The target is a phasin domain-containing protein from Cyanophyceae.

Target sequence: MEENSMPHEVAKERTQLAMEHARLAERHGMQLVERGKTLQQSASSQAAGQFIERQGELVQQHAKNAFELAKTAFESSGEAANQAYEASVEEHSKATEEYTKAIREFAELAQDHIEQSQARIKEVK

Starting nanobody, numbered sequentially along the chain: QVQLVESGGALVQPGGSLRLSCAASGFTSSIYAMRWYRQAPGKEREWVAGMKVSDGKTSYEDSVKGRFTISRDDARNTVYLQMNSLKPEDTAVYYCNVLARKEYWGQGTQVTVSS

Predicted structure:
Amino acid sequence: MEENSMPHEVAKERTQLAMEHARLAERHGMQLVERGKTLQQSASSQAAGQFIERQGELVQQHAKNAFELAKTAFESSGEAANQAYEASVEEHSKATEEYTKAIREFAELAQDHIEQSQARIKEVK
Amino acid sequence: QVQLVESGGALVQPGGSLRLSCAASGFTSSIYAMRWYRQAPGKEREWVAGMKVSDGKTSYEDSVKGRFTISRDDARNTVYLQMNSLKPEDTAVYYCNVLARKEYWGQGTQVTVSS
Repeated sequence: MEENSMPHEVAKERTQLAMEHARLAERHGMQLVERGKTLQQSASSQAAGQFIERQGELVQQHAKNAFELAKTAFESSGEAANQAYEASVEEHSKATEEYTKAIREFAELAQDHIEQSQARIKEVK
Repeated sequence: QVQLVESGGALVQPGGSLRLSCAASGFTSSIYAMRWYRQAPGKEREWVAGMKVSDGKTSYEDSVKGRFTISRDDARNTVYLQMNSLKPEDTAVYYCNVLARKEYWGQGTQVTVSS
């Protein structure tokens, strides 16, 4: 816990870390977009795939914003740097929210597959 | 095209008041903060006041607290700087700054406080 969080300039190390985390989030969004497109190749997962692709695009948008804001914070000083850093954190949180929605959708699709497989096994018996 | 247009700079006597305006247009992405900077002759540009767009929180450089007020017209993407009790040391070119994905700067407006 940083007891001495003062109205001073955000540390450059924190802004650099924020840039690195934003790049990772952007890569995760790209992976979601790719997986969403792959899911759309099957009728049984087409709707889930469309949703996951859209969420991946939103993750990328927020991650790109978070990166640029963190870079701006790194290049700025004083309260201006603090404002840019705070905006970066807010955008990163939005990326995480959209990512979580995509992961939930993927998990629900996987659960539906399991339930359908179990139902087919019961019918055979 | 992004445009920031400052206005309101003038020559005033010490103790006087001015209101600066900055109209922002052409932004295609979110605006996160709106700020004023100033640059006196022979000095580096310094931050004066800022407003966070999401919650309207304002902050001020110590030497202007209580004298300057930043405000915003929510409908028009216009930010204002009300400057009261002006002093000769407030003499500077005042710049509007908008934080979107990156920083954008206006051309500046001259404020001169002199007898």

Every structure and binding outcome here comes from computation, not measurement.

## Mutant 1: R35W+S59R

Here is the call for R35W+S59R: predicted binding is sharply down from the starting design, the first reference. In CDR1, R35 hydrogen-bonds to the target's Q83 and A80 backbone, whereas tryptophan only rests against them. In CDR2, arginine at 59 gives up most of serine's contact with target E79, despite the opposite charges. Either change could be responsible.

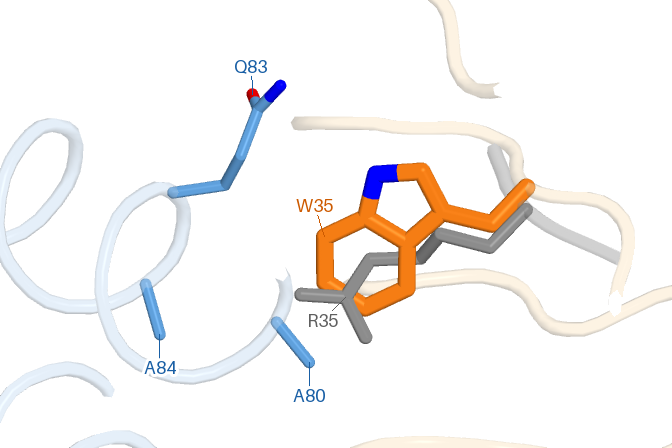
R35W beside target A80, Q83 and A84, with the old side chain gray, the new one orange and target residues blue. Each close-up shows one of several predicted models, with close polar atoms joined by dashes; the text counts only contacts that most of the models share.

## Mutant 2: K52N+L99V

The predicted effect of K52N+L99V is a large drop in target engagement. In the reference, CDR2's K52 forms salt bridges with target E86 and E90, and CDR3's L99 lies against target L69, T72 and A84. The mutant has no reliable pose, so lost charge and shorter hydrophobic reach are only possible explanations.

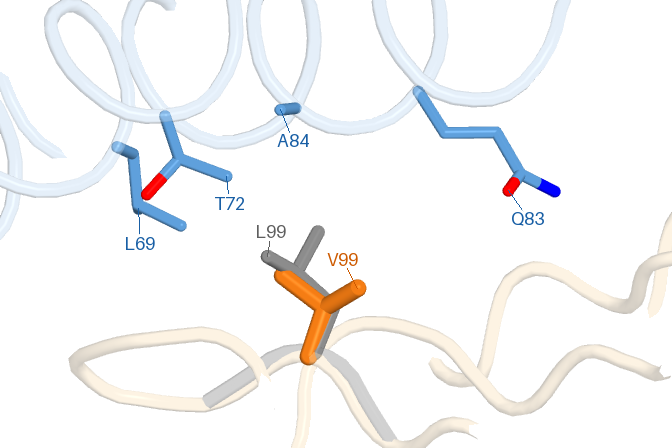
L99V overlaid on the reference pose, near target L69, T72, Q83 and A84.

## Mutant 3: Y32F+R35Y

Y32F+R35Y is a large loss for predicted binding. Phenylalanine lacks the hydroxyl that lets CDR1's Y32 hydrogen-bond to target E91, and tyrosine may not reproduce R35's bonds to target A80 and Q83. The mutant cannot be placed with confidence, so this reading rests on the old contacts.

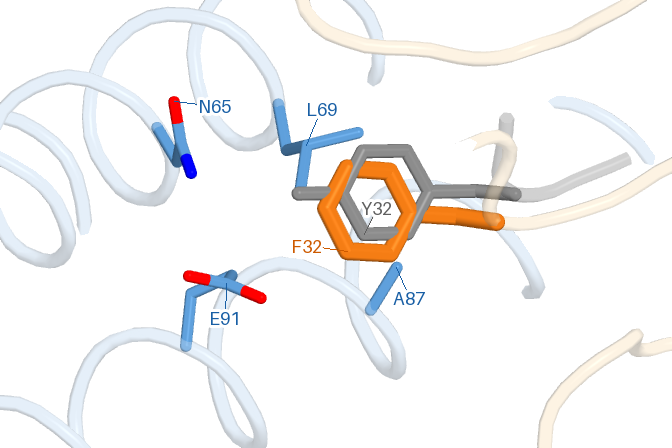
Y32F with target N65, L69, A87 and E91.

## Mutant 4: Y32N+K52T

Think of Y32N+K52T as a major downgrade to predicted binding. N32 still meets target L69 and A87 but loses E91, while T52 trades the salt bridges for a faint touch on target Q83. Both side chains appear too short to reach the target's glutamates.

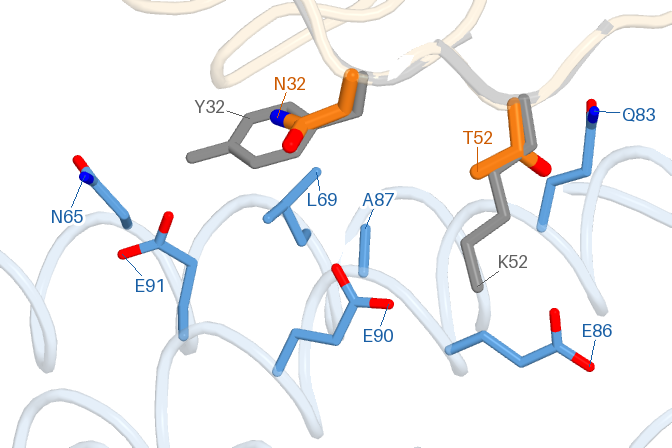
Y32N+K52T among target L69, Q83, E86, A87, E90 and E91.

## Mutant 5: R101N+E103Q

For R101N+E103Q, the call is that predicted binding is sharply up. These CDR3 edits replace charged side chains with neutral amides. N101 rests against target N65, where arginine made a hydrogen bond, and Q103 keeps the contact with target T72.

More changes elsewhere. The binder's S30 and Y32 gain hydrogen bonds to target K94, and Y32 also meets E90, while Y32 and L99 leave target L69 and R35 loses its packing against A80. The benefit may come from this reseating of CDR1, though neither edit is isolated. Both carry forward into the new reference.

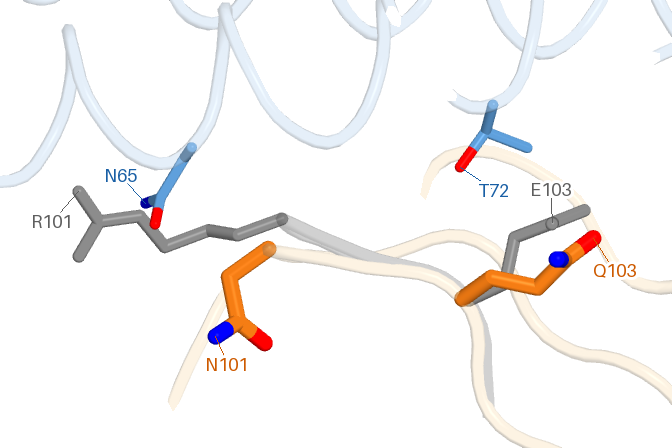
R101N+E103Q near target N65 and T72, with the old binder overlaid on the new pose.

## Mutant 6: A33G+A100P

With A33G+A100P, modelled target engagement falls far below the reference. The binder's A33, in CDR1, only grazes target Q83, and A100, in CDR3, only grazes L69. No dependable pose emerges. Glycine loosens a backbone and proline constrains it, so altered loop shape is a plausible cause.

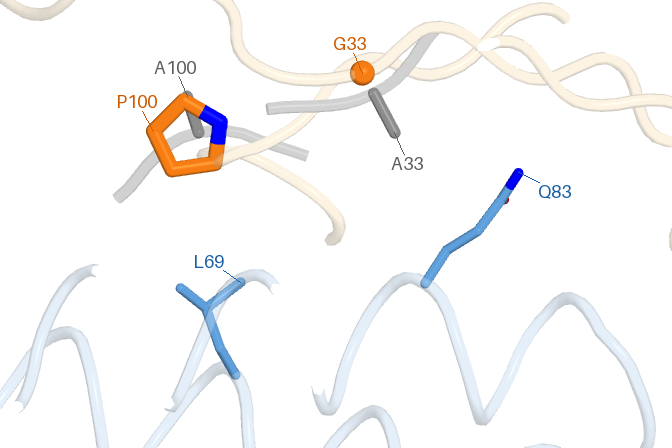
A33G+A100P overlaid on the reference pose, near target L69 and Q83.

## Mutant 7: A33F+K52R

A33F+K52R is a gain for predicted binding. Phenylalanine lies against target Q83 and E86, filling space that alanine leaves open, and R52 preserves lysine's salt bridge to E86. The binder's framework W47 and CDR2's S59 also gain hydrogen bonds to Q83. Fuller enclosure of that glutamine may explain the improvement, though the credit belongs to the pair. This mutant becomes the reference.

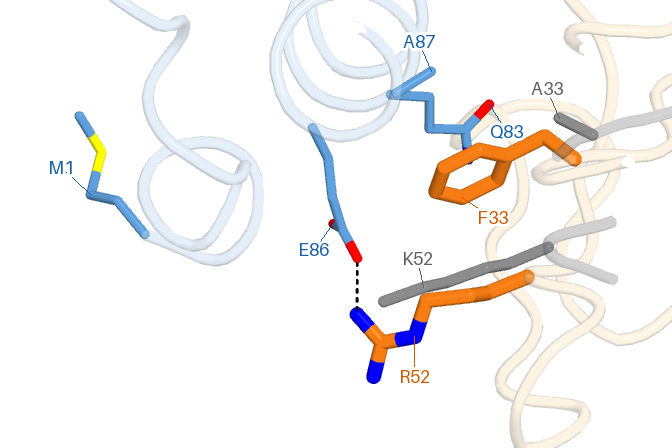
A33F+K52R with target Q83, E86 and A87.

## Mutant 8: F33N+Q103D

Think of F33N+Q103D as a steep downgrade to expected binding. N33 keeps target Q83 but not E86, and D103 nearly lets go of target T72. The binder's R35 loses its bond to the A80 backbone, and W47 leaves E79 and A80. Smaller side chains seem to loosen the fit, and aspartate may also suit this acidic surface poorly.

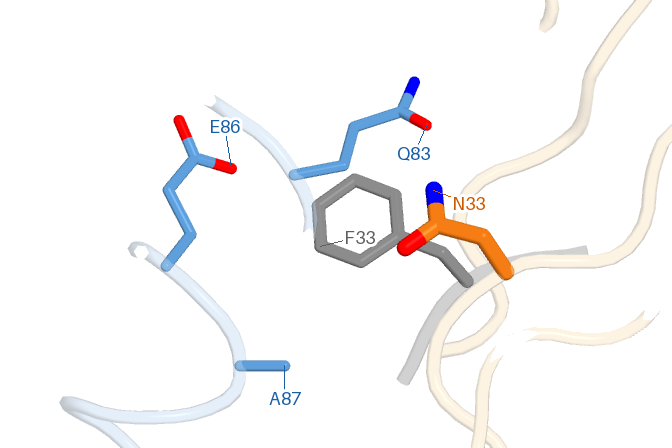
F33N beside target Q83, E86 and A87.

## Mutant 9: F33H+A100R

The call for F33H+A100R is that predicted binding is far lower. Histidine's smaller, more polar ring holds target Q83 without E86, and R100 does no more at target L69 than alanine does. Hydrogen bonds from the binder's S30 to K94 and R35 to A80 disappear, suggesting a poorer seat for CDR1.

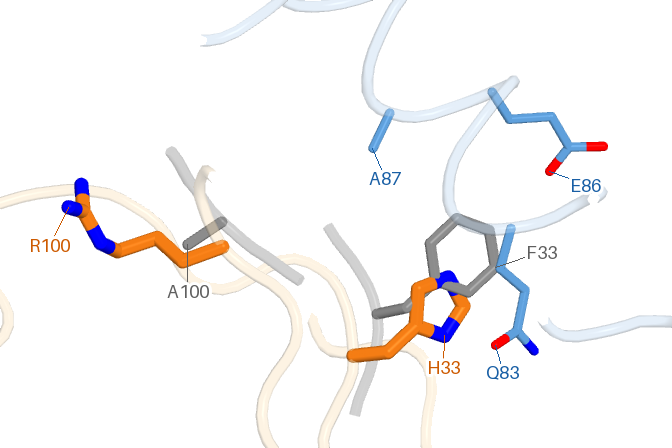
F33H+A100R, with target Q83, E86 and A87 drawn.

## Mutant 10: S30G+L99V

The computed effect of S30G+L99V is greatly reduced engagement. Glycine has no hydroxyl to bond with target K94. L99, which now lies against target Q83, A84 and A87, gives way to a valine that meets T72 in a different pose. Leucine's extra length may help hold the binder in place.

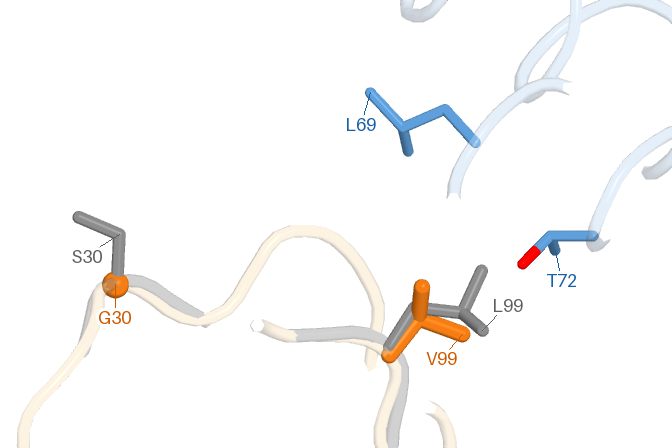
S30G+L99V near target L69 and T72, with the old binder overlaid on the new pose.

## Mutant 11: F33L+L99Y

F33L+L99Y is a heavy loss for modelled binding. Leucine removes the flat ring that covers target Q83 and E86, and tyrosine brings bulk to the shallow patch at target A84 and A87. Crowding is conceivable, but the pose is too uncertain to show it.

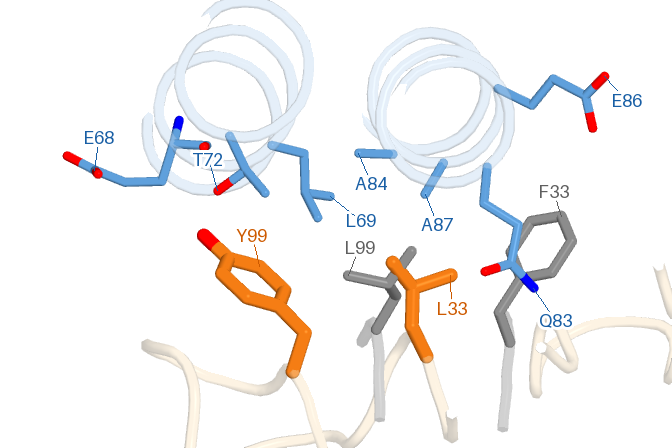
F33L+L99Y among target L69, T72, Q83, A84, E86 and A87.

## Mutant 12: F33N+N101R

Think of F33N+N101R as a large downgrade to predicted binding. N33 again loses target E86. The restored R101 hydrogen-bonds to target N65, touches E68 and makes a backbone hydrogen bond with T72. The pose shifts, however, and the binder's S30 and Y32 lose K94. This partly reverses mutant 5 and suggests that a long residue at 101 draws CDR1 off that lysine.

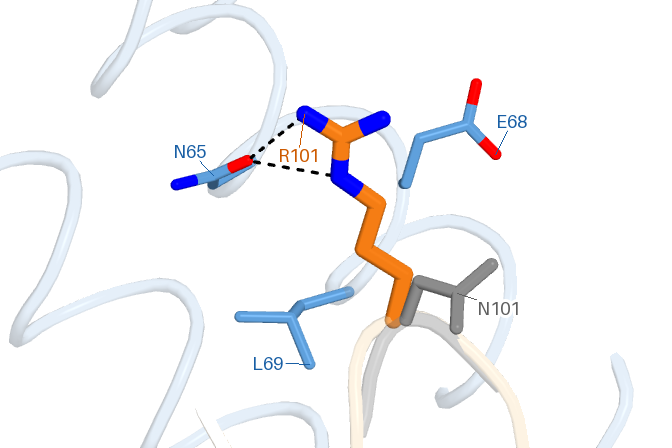
N101R near target N65, E68 and L69, with the old binder overlaid on the new pose.

## Mutant 13: F33R+N101L

Here is the call for F33R+N101L: expected binding is sharply down. R33 keeps target Q83 and forms a salt bridge with E86, while L101 spreads over target N65, E68 and L69 and makes a backbone hydrogen bond with T72. Yet the pose shifts and CDR1 again loses K94. The new contacts apparently do not compensate, and since leucine is neutral, charge at 101 cannot be the whole explanation.

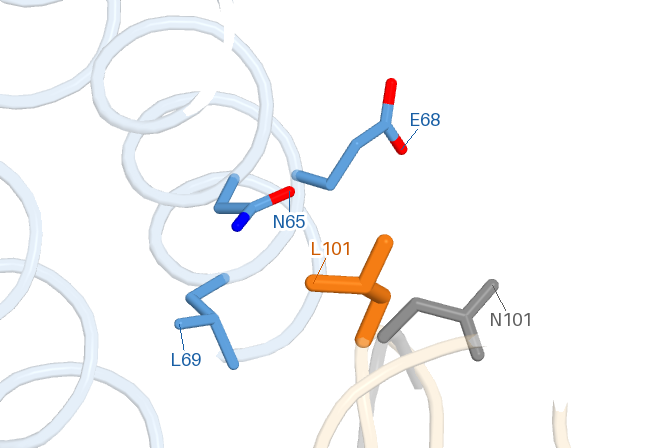
N101L near target N65, E68 and L69, with the old binder overlaid on the new pose.

## Mutant 14: F33Q+K102L

F33Q+K102L reduces predicted engagement relative to the reference. Q33 retains target Q83 but misses E86, and the binder's S59 leaves E79. In CDR3, L102 meets target E68, where lysine only brushed L69. That contact probably fails to make up for the missing ring.

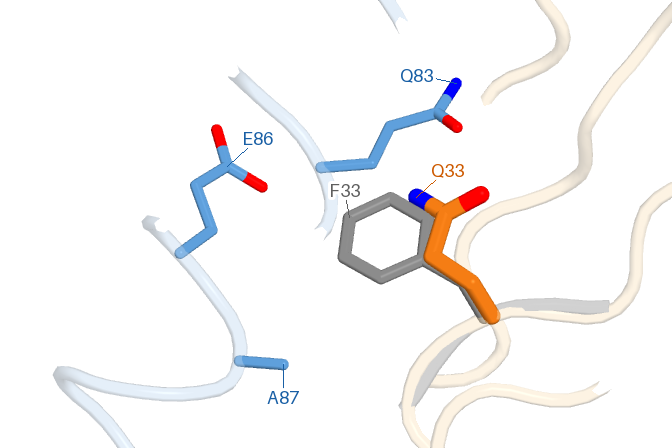
F33Q beside target Q83, E86 and A87.

## Mutant 15: L99T+N101K

L99T+N101K is a large loss for computed binding. Threonine offers less hydrophobic surface to target Q83, A84 and A87, and lysine puts a long, charged chain by target N65. Both resemble earlier unfavorable edits, but without a trustworthy pose the cause stays open.

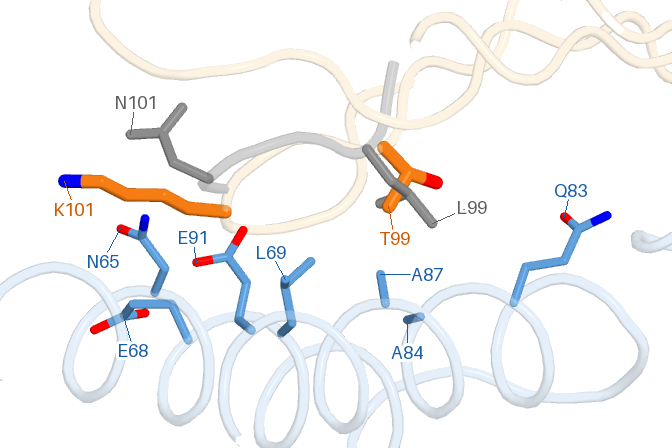
L99T+N101K with target N65, E68, L69, Q83, A84 and A87.

## Mutant 16: S30T+R52H

Think of S30T+R52H as a neutral pair of edits for predicted binding. Threonine keeps a hydroxyl and the bond to target K94. Histidine exchanges the E86 salt bridge for a hydrogen bond to target E90, while the binder's F33 gains A87 and Y32 and L99 regain L69. A salt bridge at 52 therefore seems replaceable. The reference stays unchanged.

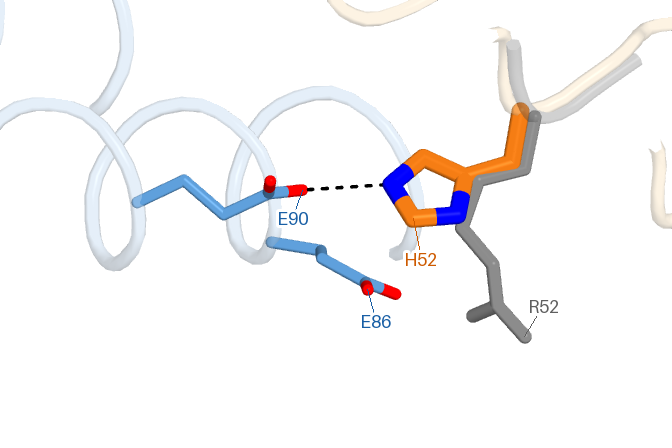
R52H with target E86 and E90.

## Mutant 17: S30G+N101Y

For S30G+N101Y, the call is that predicted binding is down. G30 gives up the hydrogen bond to target K94, Y101 touches target N65 just as asparagine does, and the binder's L99 loses A87. The missing hydroxyl may matter, though the larger ring could contribute.

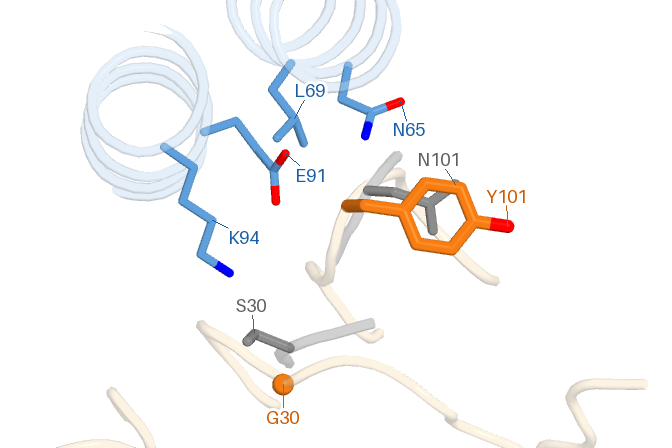
S30G+N101Y with target N65, L69, E91 and K94.

## What the predictions favor

The best design is mutant 7, carrying A33F+K52R+R101N+E103Q. Its modelled interface is confident, and its predicted binding is far better than the starting design's.

Final sequence: QVQLVESGGALVQPGGSLRLSCAASGFTSSIYFMRWYRQAPGKEREWVAGMRVSDGKTSYEDSVKGRFTISRDDARNTVYLQMNSLKPEDTAVYYCNVLANKQYWGQGTQVTVSS

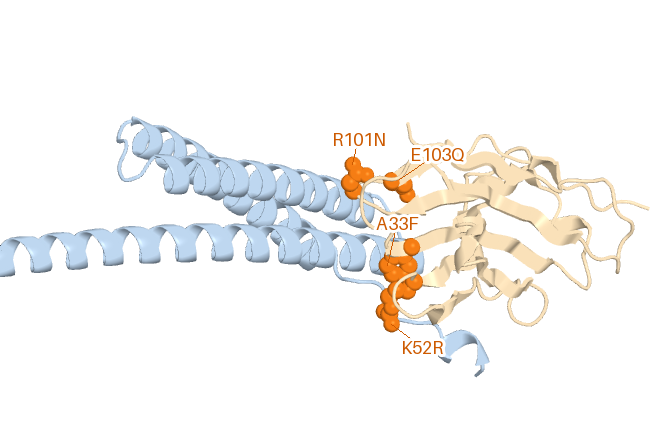
The final complex, with the target pale blue, the binder pale orange and side chains that differ from the start as orange spheres.

Because all edits come in pairs, preferences at single positions are inferences. On this helical site, the predictions favor surrounding target Q83. The binder's R35, W47 and S59 hydrogen-bond to it, while F33 and L99 supply nonpolar contact. Keep arginine at 35, which also bonds to the A80 backbone, phenylalanine at 33 to span Q83 and E86, and leucine at 99 to cover A84 and A87.

Toward target E90, E91 and K94, they favor tyrosine at binder position 32 and a small hydroxyl side chain, serine or threonine, at 30. Position 52 appears to need a donor that reaches target E86 or E90, as lysine, arginine and histidine do. In CDR3, the favored choices are neutral amides: N101 by target N65 and Q103 by T72.

Avoid glycine at 30, smaller or polar replacements for F33, aromatics at 35, short side chains at 52, departures from leucine at 99, larger residues at 101 and acids at 103. Treat new CDR3 contacts around target E68 and L69 with caution, especially when they come with the loss of CDR1's hydrogen bonds to K94.